# Nanobody variants against a Pneumocystis 4'-phosphopantetheinyl transferase domain-containing protein

Target sequence: MIRGIGIDIVCTNRIIKIFERRRTFVEKFCKRILRIDEQNTRPDLNDKNRLIFWICTRWAAKEAAFKAINFKQKLRWKDIQICKYENNQPYIQLWNKGKQAEQMKLSISHDGDYVIAFVIW

Starting nanobody, numbered sequentially along its chain: EVQLLESGGGEVQPGGSLRLSCAASGFYIDVFDTSWYRQAPGKQREWVSEIDADGEIKYAESVKGRFTISRDNAKNTLYLQMSSLRAEDTAVYYCAKSYDPEPNAPPGHWGQGTLVTVKP

Modelled complex:
Amino acid sequence: MIRGIGIDIVCTNRIIKIFERRRTFVEKFCKRILRIDEQNTRPDLNDKNRLIFWICTRWAAKEAAFKAINFKQKLRWKDIQICKYENNQPYIQLWNKGKQAEQMKLSISHDGDYVIAFVIW
Amino acid sequence: EVQLLESGGGEVQPGGSLRLSCAASGFYIDVFDTSWYRQAPGKQREWVSEIDADGEIKYAESVKGRFTISRDNAKNTLYLQMSSLRAEDTAVYYCAKSYDPEPNAPPGHWGQGTLVTVKP
Repeated sequence: MIRGIGIDIVCTNRIIKIFERRRTFVEKFCKRILRIDEQNTRPDLNDKNRLIFWICTRWAAKEAAFKAINFKQKLRWKDIQICKYENNQPYIQLWNKGKQAEQMKLSISHDGDYVIAFVIW
Repeated sequence: EVQLLESGGGEVQPGGSLRLSCAASGFYIDVFDTSWYRQAPGKQREWVSEIDADGEIKYAESVKGRFTISRDNAKNTLYLQMSSLRAEDTAVYYCAKSYDPEPNAPPGHWGQGTLVTVKP
């Protein structure tokens, strides 16, 4: 039933420092890490706090997914989609060569300067 | 767990060549950015070269034309071919899983390093 678990923690201050140092950071993150459908959910660039949180949650969730798979399948960043059910519960949809594959359970929490994601495969 | 194991270091004469290897496990080197750093005795660790997930390559100015970064995706291994070596290239060389998409971001994952000594 459970094939693997993954957890990842992201410090928002680290991401804030990158954002302040490099004007192209958000653009590169979106283009290299996110699927198009995920990119379309991006907050306004002027809403820095929401933007940082949006980046951190997606980063942590995808890193946790890589850890849950634990090298047993080759995943690329864009094979992992962060989704929500109607009740706003997040989950992961995996993709394989343009087709939907299995789903993974996802939980995200944050407090202070940290975002944590937990993934069950 | 992410692991990076460097090898191929040693002693070499000025003008000589060495090839460093970094065996990666716990991630795929063609999914993340990977890079080489070095640390000379008494100095801070400095960036040397990077190959990103898409295969785009960058070098520090001090090594351009002398060093070549490459990877073998099937073996999940990163390489640094060093030629025309100089005394100032003496350092412990580290490979790293880089923070995509941030160049020169402090990586959270380093190898233990391999020593390169260019004899005077």

All structures and outcomes here are computed predictions, with no measured affinities behind them.

## Round 1: V31Y/K97H

In the starting nanobody, the first baseline, CDR1's V31 lay against target F66 and R76 and made a backbone hydrogen bond to W77. CDR3's K97 formed a salt bridge with target E63.

The variant ranked worse and was dropped. It had no reliable pose, so crowding by tyrosine and loss of lysine's charge are only possible explanations.

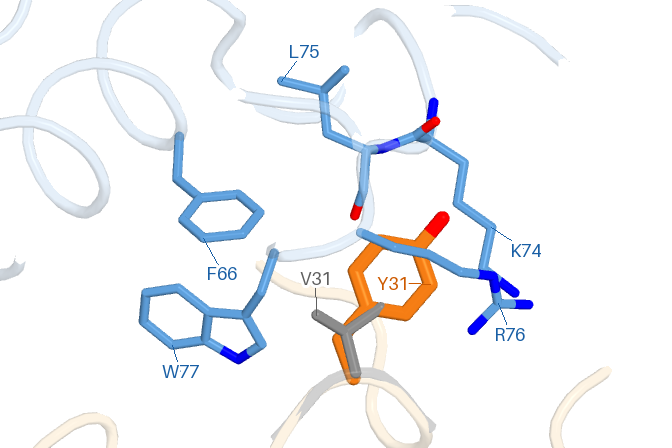
V31Y laid onto the earlier pose, with the old side chain gray, the new one orange, and target residues, including F66, R76 and W77, blue. Throughout, dashed lines are the polar contacts of just the one model drawn; the discussion ignores those that don't recur across predictions.

## Round 2: D30Q/P101V

CDR1's D30 paired with target K74 and R76, also hydrogen-bonding to R76 through its backbone. CDR3's P101 rested on target K28.

This pair scored below the baseline, and its placement was uncertain. Removing an acid beside two basic residues may have hurt, as may freeing the backbone that proline constrained.

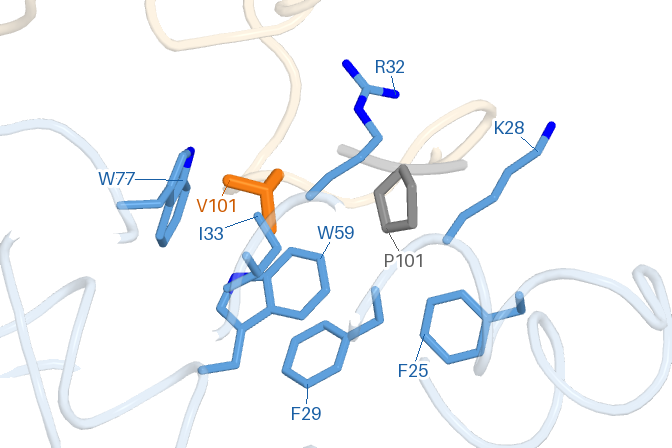
P101V laid onto the earlier pose, near target K28, F29 and W59.

## Round 3: F32Y/A105S

F32 in CDR1 packed against target F66 and W77, while A105 in CDR3 only grazed target R21.

The result ranked worse, leaving the baseline in place. Each mutation added a hydroxyl, but without a dependable pose the cause remained unclear.

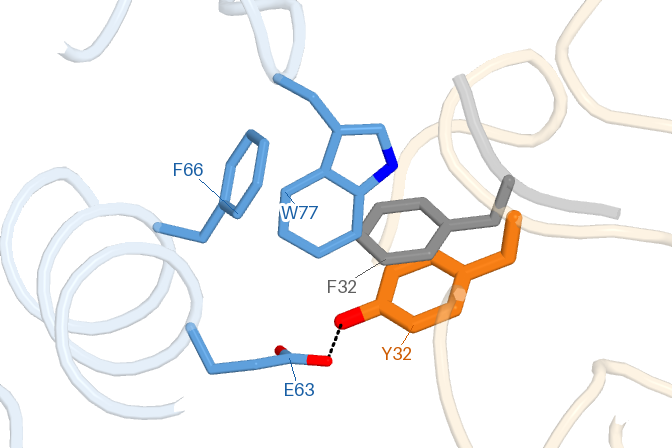
F32Y beside target E63, F66 and W77.

## Round 4: Y28F/D30S

CDR1's Y28 lay against target F71 and K74 and hydrogen-bonded to the F71 backbone. Binder D30 held its salt bridges to target K74 and R76.

The variant scored below the baseline and could not be placed reliably. Phenylalanine lacks tyrosine's hydroxyl and serine lacks aspartate's charge, so either loss could have mattered.

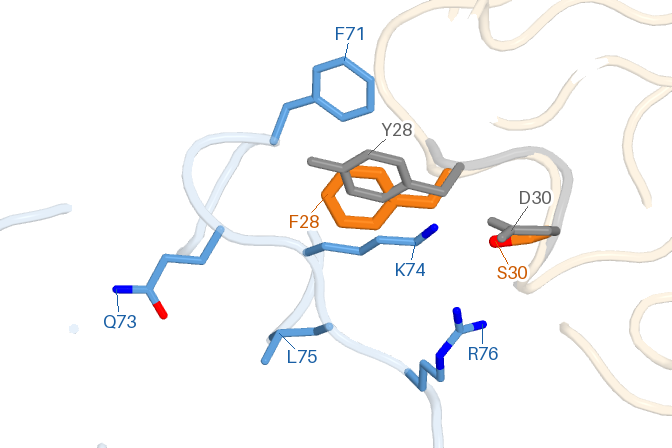
Y28F/D30S laid onto the earlier pose, near target F71, K74 and R76.

## Round 5: Y99E/D100T

Within CDR3, Y99 leaned on target W59, while D100 had no lasting contact.

This variant ranked better and became the baseline. The pose shifted: binder E99 packed against target I18 and paired with R21 and R22, while binder T100 hydrogen-bonded to target R22 and met F25 and W59. Moving the acid one position plausibly brought it toward the arginines and left a less polar residue facing the aromatics.

Elsewhere, binder D54 gained a salt bridge to target R32, binder P101 reached target I33 and W77, and binder E102 lost its bridge to target R21.

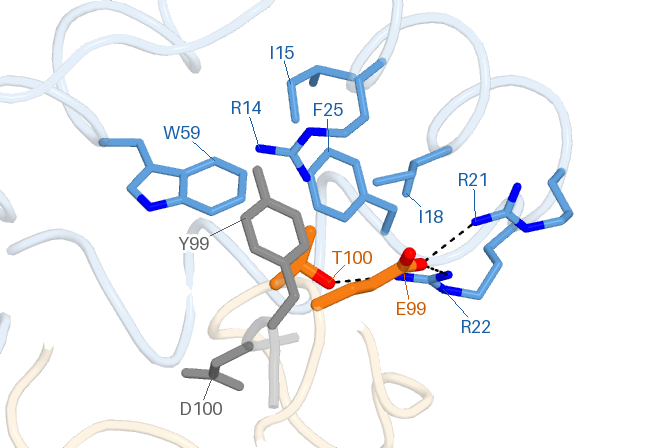
Y99E/D100T among target I18, R21, R22, F25 and W59.

## Round 6: F32R/D33E

In CDR1, F32 now sat against target E63 and W77, and D33 paired with target R32.

The changes scored below the new baseline. Binder R32 bridged to target E63 and packed against F66 and W77, but binder E33 had no stable contact, and binder E56 picked up target R32. The new charge pairs apparently did not repay the loss of the ring or the shorter acid.

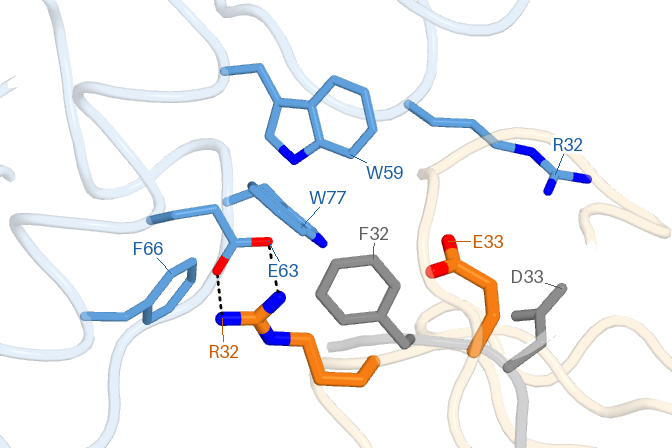
F32R/D33E with target R32, E63, F66 and W77.

## Round 7: Y28L/P101L

Binder Y28 contacted target F66, N70 and F71. Binder P101 nestled among target F29, I33, W59 and W77, with a backbone hydrogen bond to R32.

The double leucine variant ranked far worse and gave no trustworthy pose. Leucine is hydrophobic too, which suggests that ring shape or backbone restraint mattered at one or both sites.

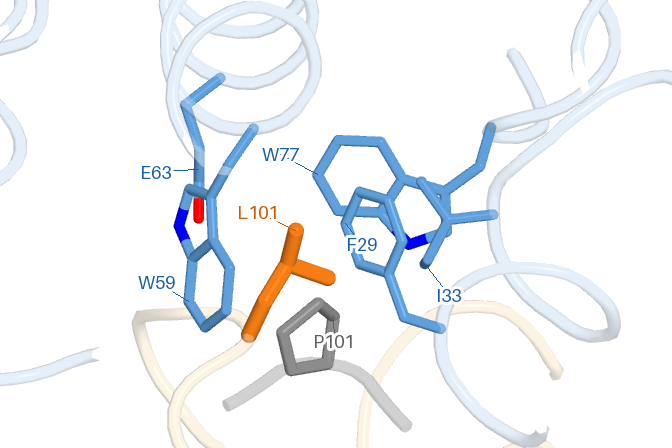
P101L among target F29, I33, W59 and W77.

## Round 8: Y28T/P103A

These mutations replaced binder Y28, against target F66, N70 and F71, and CDR3's P103, against target K28 and R32.

Together they scored far below the baseline. No clear pose emerged, though smaller side chains would be expected to cover less surface, and alanine may have loosened the loop.

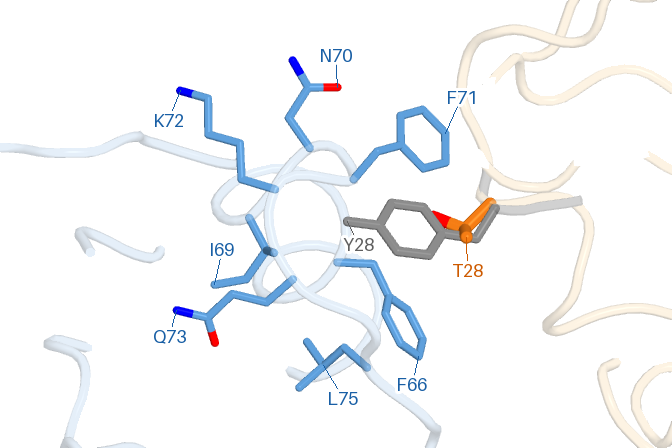
Y28T laid onto the earlier pose, near target F66, N70 and F71.

## Round 9: F32Y/A105S

The mutations of round 3 returned, now alongside E99 and T100. Binder F32 touched target E63 and W77, and binder A105 brushed target R22.

The variant ranked far better and was carried forward. Binder Y32 stayed against target W77 and hydrogen-bonded to W59 and E63, while binder S105 remained marginal. Binder Y28 also reached target L75, and binder A53 met target R32.

Tyrosine's hydroxyl is the likelier contributor, though it was never tested alone. The earlier pose shift may have put its partners within reach: identical mutations can fare differently in different backgrounds.

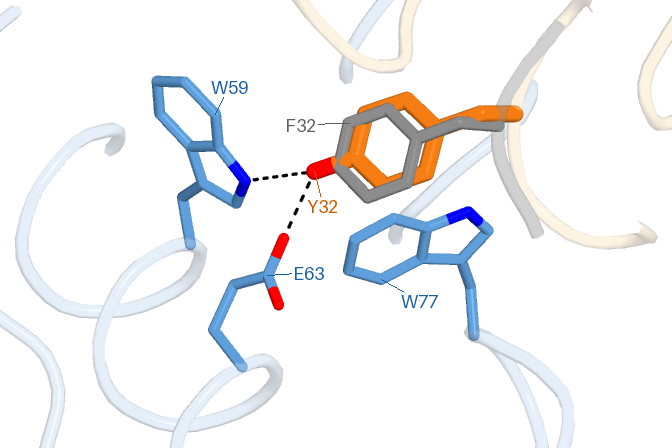
F32Y with target W59, E63 and W77.

## Round 10: E56N/N104D

CDR2's E56 made no persistent contact, and CDR3's N104 only skimmed target R22 and K28.

Scoring above the baseline, this variant replaced it. Binder D104 formed a salt bridge with target K28, while binder N56 stayed unengaged. The added charge pair offers a plausible reason, although the two mutations were not separated.

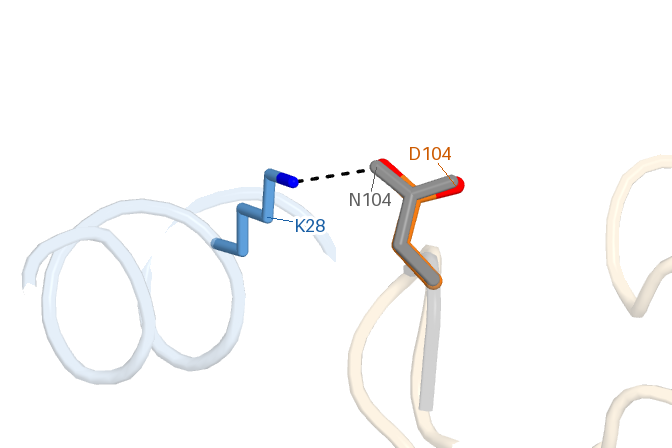
N104D beside target K28.

## Round 11: D30T/D54E

Binder D30 bridged to target K74 and R76, and CDR2's D54 to target R32.

The variant ranked about level with the baseline, which was retained. Binder T30 lost both salt bridges but kept the backbone hydrogen bond to target R76, and binder E54 still paired with target R32. The charge at position 30 therefore seemed dispensable here, unless E54 compensated.

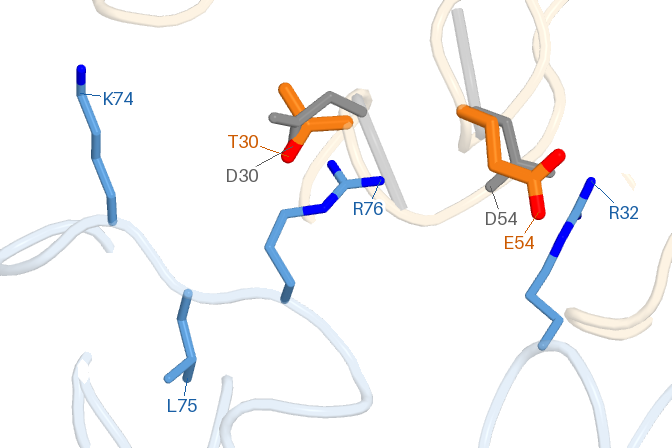
D30T/D54E near target R32, K74 and R76.

## Round 12: D54E/S105P

Binder D54 paired with target R32, while binder S105 lay at the fringe of target R22.

This combination ranked far worse. Binder E54 scarcely reached target R32, binder P105 stayed peripheral, and binder E99 lost the bridge it made to target R14 in the baseline. Since D54E was tolerated in round 11, proline may have distorted CDR3.

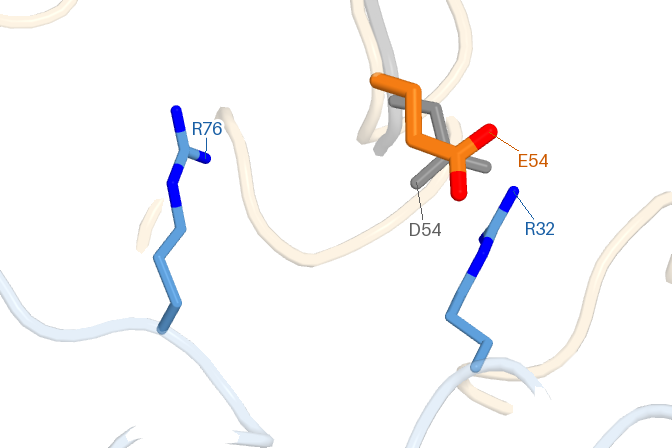
D54E with target R32 and R76.

## Round 13: V31F/P101L

Binder V31 fitted against target F66, R76 and W77, and binder P101 against target F29, I33, W59 and W77.

The pair scored far below the baseline, with no credible pose. Both replacements were bulkier, so crowding around target W77 is one possible cause.

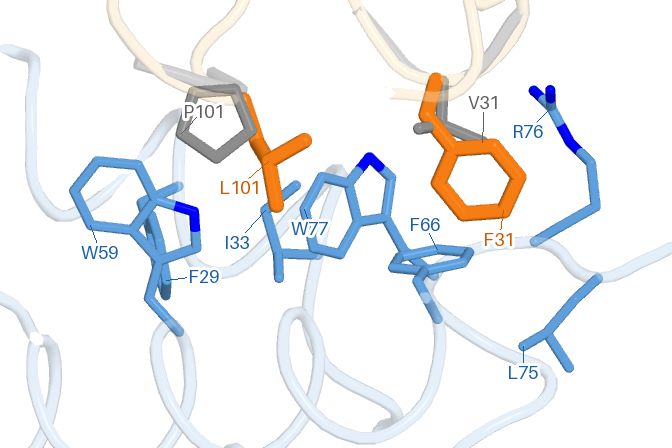
V31F/P101L laid onto the earlier pose, near target F29, W59, F66 and W77.

## Round 14: Y28L/E102D

Binder Y28 covered target F66, F71 and L75 and hydrogen-bonded to the F71 backbone. CDR3's E102 paired with target R22 and lay along F25, K28 and F29.

The result ranked far worse. Binder L28 touched only target F71, and binder D102 kept its salt bridge but lost its packing. Binder D104 gained a bridge to target R22, but other contacts disappeared, including binder Y32's hydrogen bond to target W59. Preserving charge apparently could not offset the reduced fit.

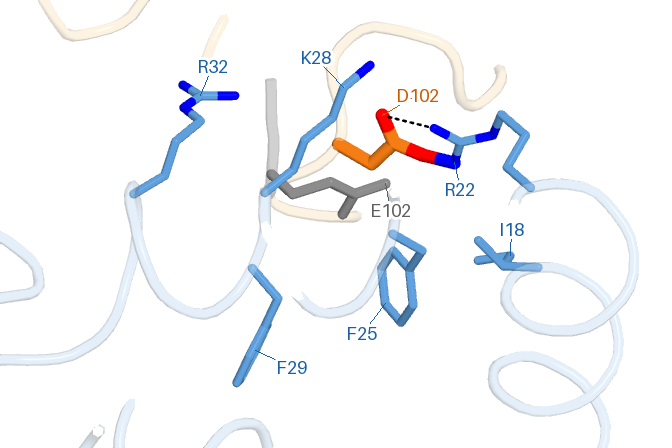
E102D among target R22, F25, K28 and F29.

## Round 15: Y28L/V31F

Binder Y28 and V31 shared target F66, the former also meeting target F71 and L75, the latter R76 and W77.

Changing both scored far below the baseline. Binder L28 lost target L75 and the hydrogen bond to F71, while binder F31 kept target F66 and W77 but lost R76. Binder D30's backbone bond to target R76 and binder E99's bridge to target R14 also vanished. A poorly seated CDR1 probably outweighed the contacts gained in the other loops.

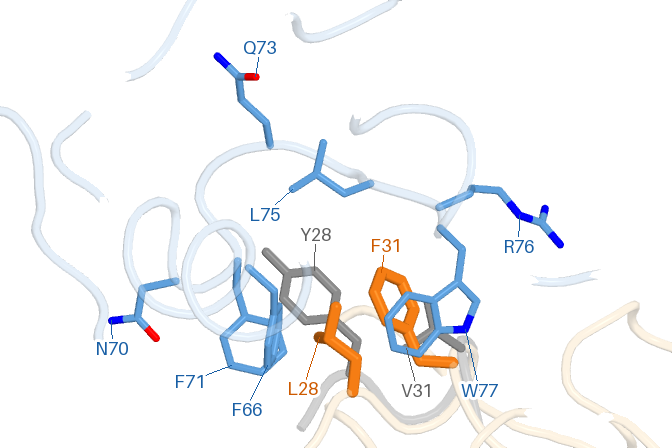
Y28L/V31F near target F66, F71, L75, R76 and W77.

## Round 16: F27I/D104Y

CDR1's F27 made glancing contact with target F71, and binder D104 paired with target K28.

The variant ranked worse and was set aside. Binder I27 remained marginal, and binder Y104 packed against target K28 in place of the salt bridge. Losing that bridge may explain the drop, despite new contacts from binder E99 to target I18 and binder T100 to target R22.

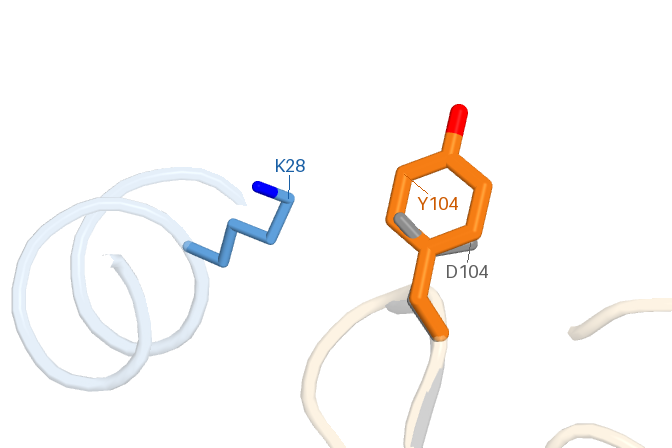
D104Y beside target K28.

## The best design: F32Y/E56N/Y99E/D100T/N104D/A105S

The round 10 design led the series and ranked far better than the start, with a confidently predicted interface.

Its sequence: EVQLLESGGGEVQPGGSLRLSCAASGFYIDVYDTSWYRQAPGKQREWVSEIDADGNIKYAESVKGRFTISRDNAKNTLYLQMSSLRAEDTAVYYCAKSETPEPDSPPGHWGQGTLVTVKP

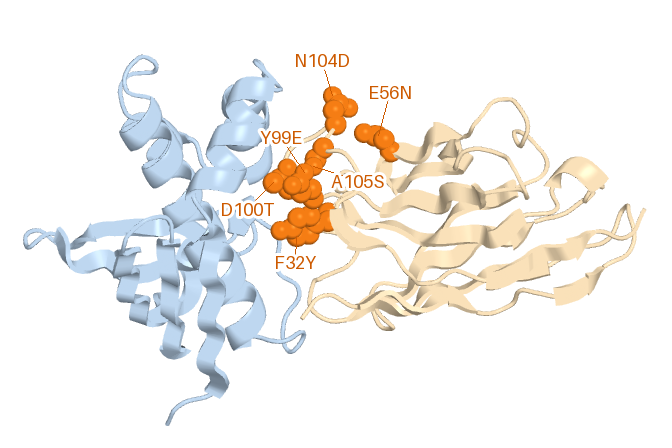
The whole final complex, with the target pale blue, the binder pale orange, and side chains that differ from the start as orange spheres.

## What this target wants from a binder

In CDR1, the predictions favored tyrosine at 28 against target F66, F71 and L75, and compact valine at 31 against target F66, R76 and W77. Tyrosine at 32, hydrogen-bonding to target W59 and E63, was favored only once Y99E/D100T was present.

In CDR3, they favored threonine at 100 on target W59, proline at 101 among target F29, I33, W59 and W77, and proline at 103 against target K28 and R32. Around this core, binder acids met target bases: D33 and D54 with R32, E99 with R14, E102 with R22, and D104 with K28. Binder D30 paired with target K74 and R76, though its charge appeared less essential.

The predictions disfavored variants that shrank binder position 28, enlarged 31, replaced proline 101 or 103, shortened E102, swapped D104 for tyrosine, put proline at 105, or carried F32R/D33E. Because every round changed two residues, these preferences for individual positions remain inferences.